Researcher: The target is a YuzB family protein from Aquibacillus, and the site is a largely helical surface with acidic and hydrophobic side chains.

The target sequence is: MGILSKLLGKNGPKKIECCETNLMMFYSDEDLDNFEDFADEHGLEIKEMECLDNCEECPLSPYAVFDKQKIFADSPEEVLTKIKDIITKEQTT

The 66-residue minibinder starts as: NPRREYIRRLKRAIRRFLREHYERGVARILRMARRRGLSPSETRAQLIALYRIFSAILRAMLAMVQ

Modeller: Every structure and binding effect here comes from a computed assessment of the interface, not a measurement. Each variant is compared with the parent sequence, the best binder so far.

Researcher: What do the binder replacements Arg52Trp and Arg59Asn do?

Modeller: The modelled interaction gets stronger, and both are kept. On binder helix 2, Arg52 has no steady partner, whereas Trp52 rests against target Cys55. Asn59 still touches target Glu50 without the salt bridge, and binder Lys11 gains a bridge to target Glu20. Either replacement could be responsible.

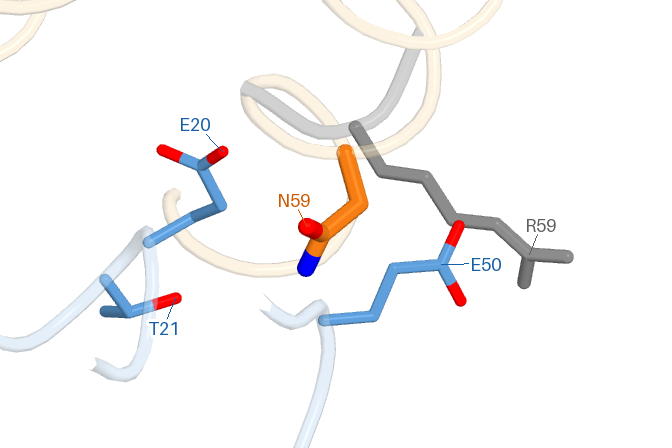
Arg59Asn near target Glu20, Thr21 and Glu50, with the old side chain gray, the new orange and target residues blue. Throughout, dashed lines are the polar contacts of just the one model drawn; the text follows the consensus of the predictions, so the two can differ.

Researcher: And Leu58Gln with Asn59Gln?

Modeller: They are predicted to destabilize the complex. In the parent sequence, Leu58 lies against target Glu20, Thr21 and Met24, and Asn59 against Glu50. The variant cannot be placed reliably, but polar glutamine may suit leucine's packed position poorly.

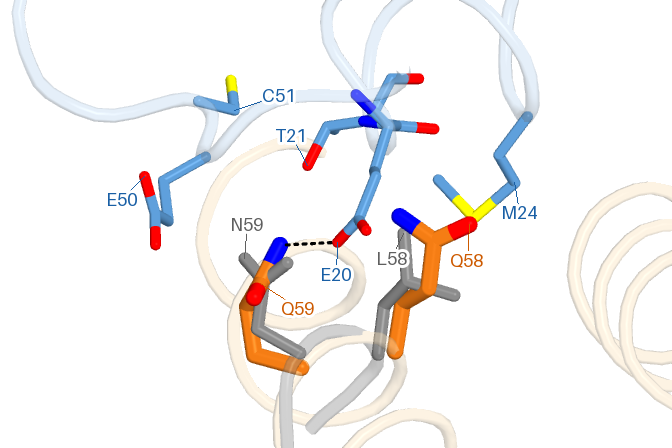
Leu58Gln and Asn59Gln with target Glu20, Thr21, Met24 and Glu50.

Researcher: What about Leu18Ala with Leu62Glu?

Modeller: The modelled interaction gets much weaker, with no dependable pose. Leu18, on helix 1, normally meets target Met24, and Leu62, on helix 2, meets target Glu20. Alanine probably sacrifices packing, while glutamate may repel the acid.

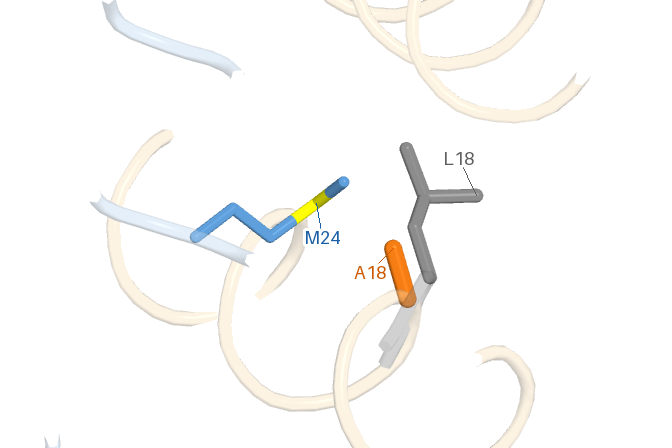
Leu18Ala with target Met24.

Researcher: Arg12Trp and Leu58Asn?

Modeller: That pair is predicted to destabilize the complex greatly, leaving its arrangement uncertain. Arg12, on helix 1, touches target Leu32 and forms salt bridges with Asp33 and Glu36. Tryptophan lacks that charge, and small, polar asparagine is unlikely to cover target Met24 as Leu58 does.

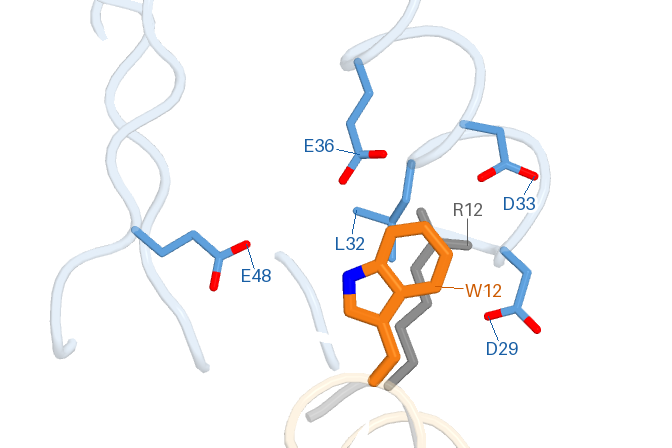
Arg12Trp with target Leu32, Asp33 and Glu36.

Researcher: What does Arg44Glu do alone?

Modeller: It makes the modelled interaction stronger and joins the parent sequence. Neither side chain at this helix 2 position steadily touches the target, so the contacts do not explain the gain.

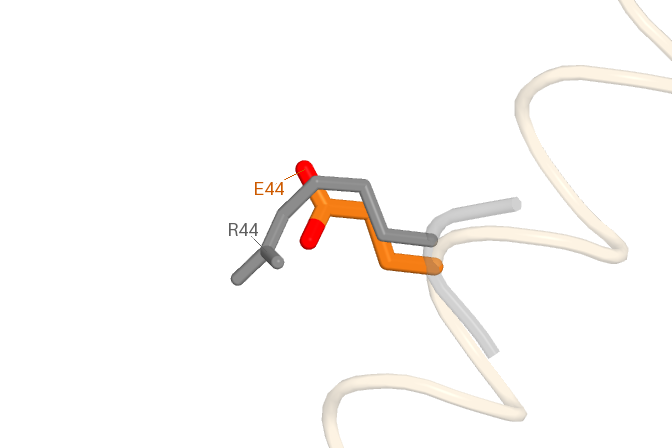
Arg44Glu, with no target residue close enough to draw.

Researcher: How about Lys11His with Asn59Arg?

Modeller: The modelled interaction becomes far weaker, and no clear pose emerges. Lys11, on helix 1, pairs with target Glu20 and Glu48, which mostly neutral histidine would do poorly. Position 59, by target Glu50, regains its starting arginine, and its share of the loss is unknown.

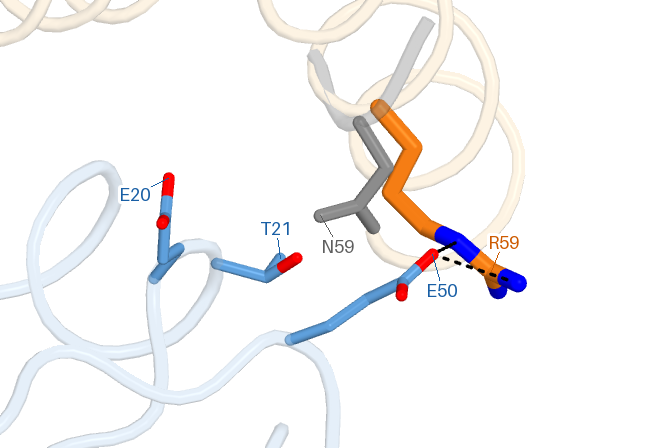
Asn59Arg with target Glu20, Thr21 and Glu50.

Researcher: And Arg16Glu with Phe54Met?

Modeller: Together they are predicted to destabilize the complex. Reversing the charge at 16, on helix 1, removes a salt bridge to target Asp29. On helix 2, Met54 only grazes target Met24, as phenylalanine does, and Trp52 loses target Cys55. Either lost contact may matter.

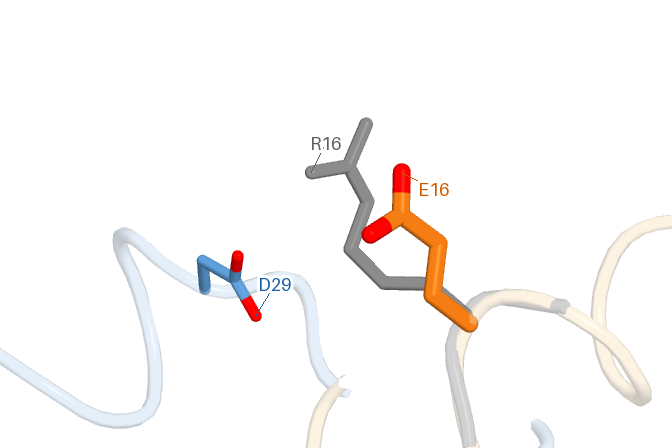
Arg16Glu with target Asp29.

Researcher: What follows from Arg19Phe and Tyr22Ala?

Modeller: A much weaker modelled interaction, without a trustworthy pose. On helix 1 of the parent sequence, Arg19 lies against target Met24 and Met25 and hydrogen-bonds to the Met25 backbone, while Tyr22 also touches that methionine. Phenylalanine cannot make that bond, and alanine probably gives up the ring's packing.

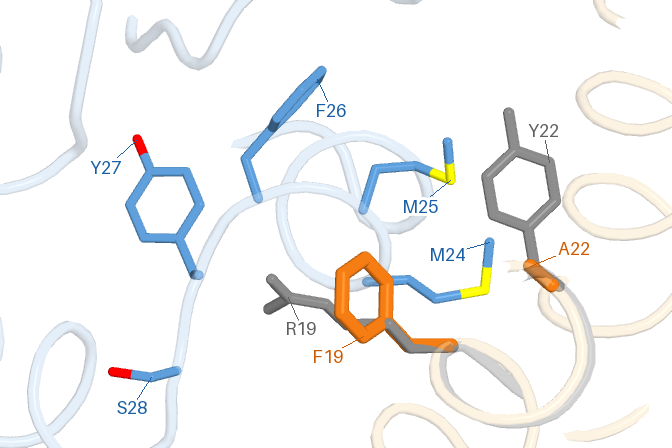
Arg19Phe and Tyr22Ala laid onto the earlier pose, with target Met24, Met25 and Tyr27.

Researcher: Arg16Tyr by itself?

Modeller: It is predicted to destabilize the complex severely, and the binder's placement becomes unclear. Tyrosine cannot keep arginine's salt bridge to target Asp29. Since the Glu16 variant also loses that bridge yet suffers less, ring bulk may add to the cost.

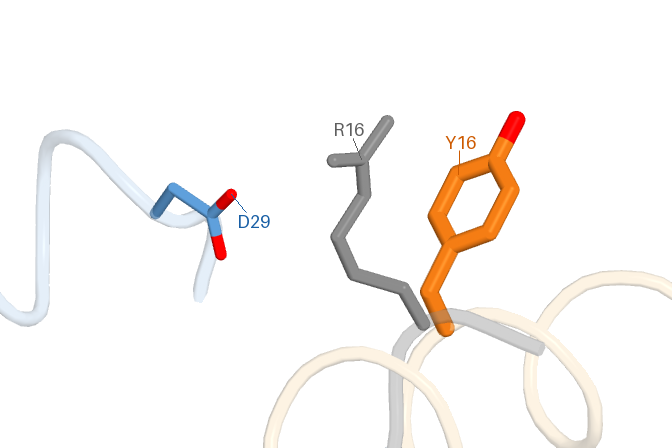
Arg16Tyr with target Asp29.

Researcher: What about Arg8Lys with Asn59Phe?

Modeller: The modelled interaction gets far weaker, and the new contacts cannot be read. Arg8, on helix 1, bridges to target Asp33 and Glu36, and lysine keeps the charge with less reach. Phenylalanine may be too bulky and nonpolar for asparagine's place beside target Glu50.

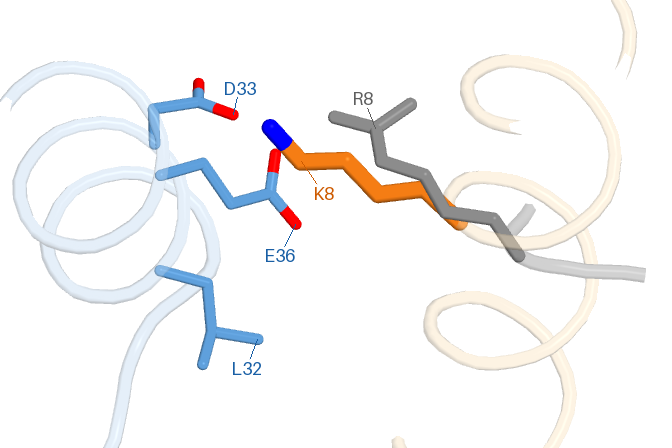
Arg8Lys laid onto the earlier pose, with target Leu32, Asp33 and Glu36.

Researcher: And Arg8His with Arg15Met?

Modeller: These are predicted to destabilize the complex sharply, with no reliable pose. Arg15, also on helix 1, pairs with target Glu20 and Glu48 while resting on Leu23 and Met24. Methionine might preserve the packing, but both replacements probably forfeit salt bridges.

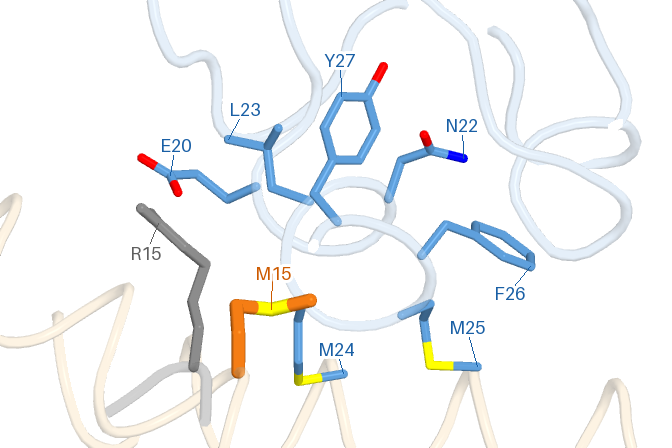
Arg15Met laid onto the earlier pose, with target Glu20, Leu23 and Met24.

Researcher: How do Leu18Met and Asn59Asp fare?

Modeller: The modelled interaction is much weaker. Met18 retains leucine's contact with target Met24. Asp59 still touches target Glu50 but now sets one negative charge beside another, making repulsion a plausible cause, though it is not isolated.

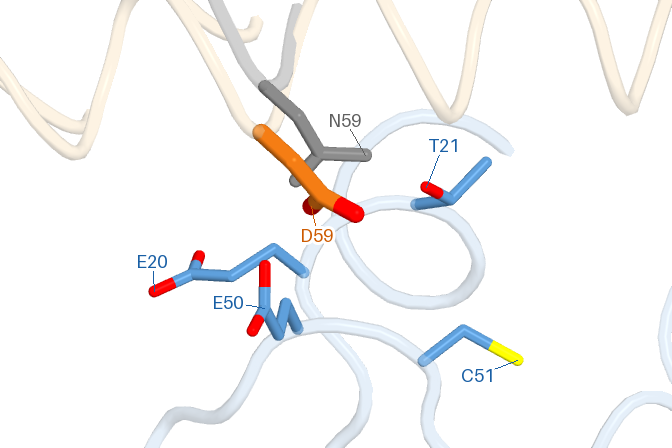
Asn59Asp with target Glu20, Thr21 and Glu50.

Researcher: Arg15Lys with Leu62Ile?

Modeller: The pair is predicted to destabilize the complex. Lys15 keeps the bridges to target Glu20 and Glu48 and the packing against Leu23 and Met24, and Ile62 still meets target Glu20. The contacts offer no clear explanation.

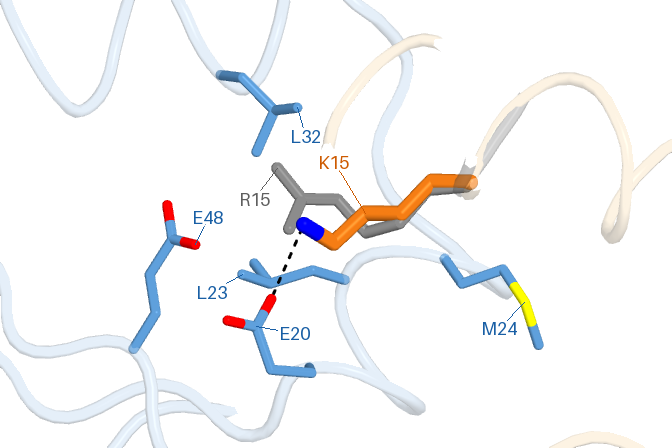
Arg15Lys with target Glu20, Leu23, Met24 and Glu48.

Researcher: What do Arg15Gln and Arg19Tyr do?

Modeller: They make the modelled interaction far weaker and leave the pose unresolved. Removing both charges presumably costs Arg15's bridges to target Glu20 and Glu48, and perhaps Arg19's hydrogen bond to the target backbone.

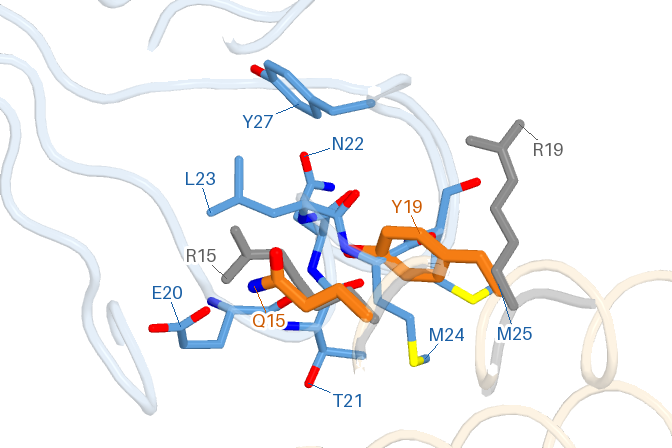
Arg15Gln and Arg19Tyr laid onto the earlier pose, with target Glu20, Met24 and Met25.

Researcher: And Lys11Arg with Trp52Arg?

Modeller: The modelled interaction gets weaker. Arg11 preserves the bridges to target Glu20 and Glu48, but position 52 loses target Cys55, and binder Leu18 loses target Met24. This fits a useful role for tryptophan without proving it.

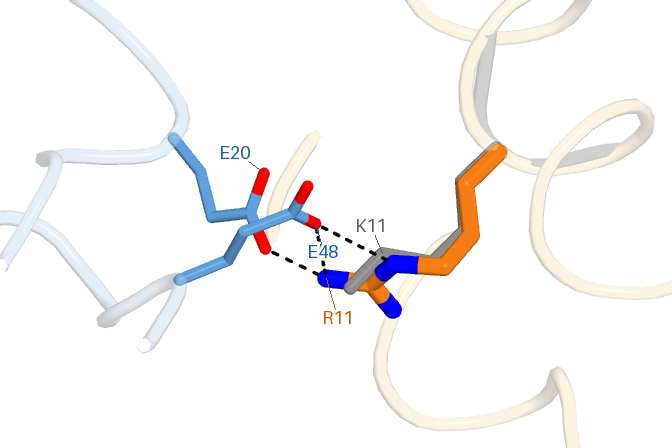
Lys11Arg with target Glu20 and Glu48.

Researcher: What about Ile48Arg with Tyr51Ala?

Modeller: They are predicted to stabilize the complex, and both carry forward. On helix 2, Ile48 has no steady partner, whereas the longer Arg48 reaches target Leu60. Tyr51 touches target Thr21, Met25, Cys58 and Pro59, and alanine keeps only Met25. The new contact may outweigh those losses, or the smaller residue may let the helix settle better.

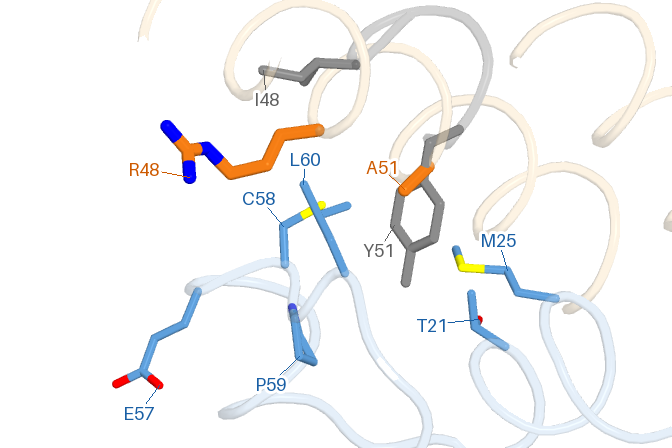
Tyr51Ala and Ile48Arg with target Thr21, Met25, Cys58, Pro59 and Leu60.

Researcher: Arg12Met and Trp52Tyr?

Modeller: Here the modelled interaction gets much weaker. Tyr52 keeps target Cys55, but Met12 merely touches target Asp29, giving up Leu32 and the bridges to Asp33 and Glu36. Binder Lys11 also loses its bridges, and Arg15 its bridge to target Glu20. That lost charge pairing probably outweighs binder Arg48's new contact with target Glu56.

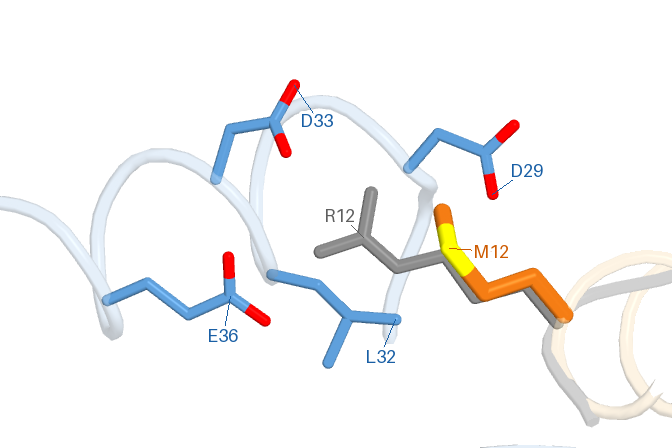
Arg12Met with target Asp29, Leu32, Asp33 and Glu36.

Researcher: How about Arg48Leu with Asn59Asp?

Modeller: This variant is predicted to destabilize the complex greatly. Leu48 loses target Leu60 and only brushes Pro59. Asp59 sits near the like charges of target Glu20 and Glu50, and binder Lys11 loses its bridge to target Glu48. Repulsion again seems likely to contribute.

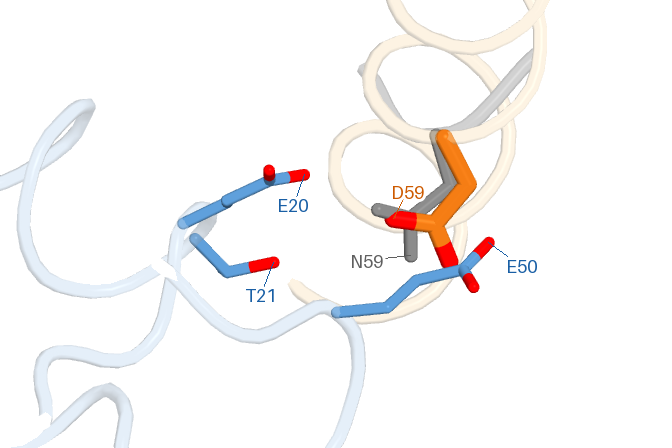
Asn59Asp with target Glu20, Thr21 and Glu50.

Researcher: Which design is best overall?

Modeller: The one carrying Arg44Glu, Ile48Arg, Tyr51Ala, Arg52Trp and Arg59Asn. Its modelled interaction is far stronger than the starting design's, with moderate confidence in the interface.

Its sequence is: NPRREYIRRLKRAIRRFLREHYERGVARILRMARRRGLSPSETEAQLRALAWIFSAILNAMLAMVQ

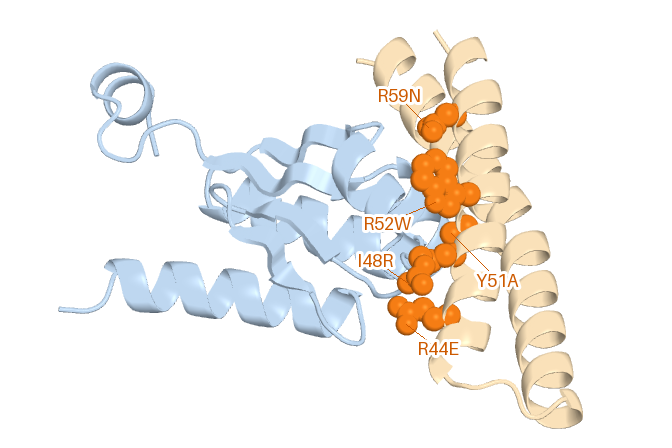
The final complex, with the target pale blue, the binder pale orange and side chains that differ from the start as orange spheres.

Researcher: So what does this target want from a binder?

Modeller: The predictions favor a positively charged helix 1 facing the target's acids: Lys11 and Arg15 at Glu20 and Glu48, Arg12 at Asp33 and Glu36, and Arg16 at Asp29. They also favor covering target Met24 and Met25 with binder Leu18, Tyr22, Leu58 and Arg19, which in the final design hydrogen-bonds to the backbone of target Tyr27.

On helix 2, they favor long Arg48 at target Leu60 together with small Ala51, aromatic Trp52 at target Cys55, and neutral Asn59 by target Glu50. Binder Ser55 hydrogen-bonds to target Thr21, Leu62 rests on target Glu20, and Glu44 helps without a steady contact.

Most replacements come in pairs, so individual preferences are largely inferred. Still, the predictions argue against removing helix 1's positive charges, making the interface leucines small or polar, or placing an acid at binder position 59.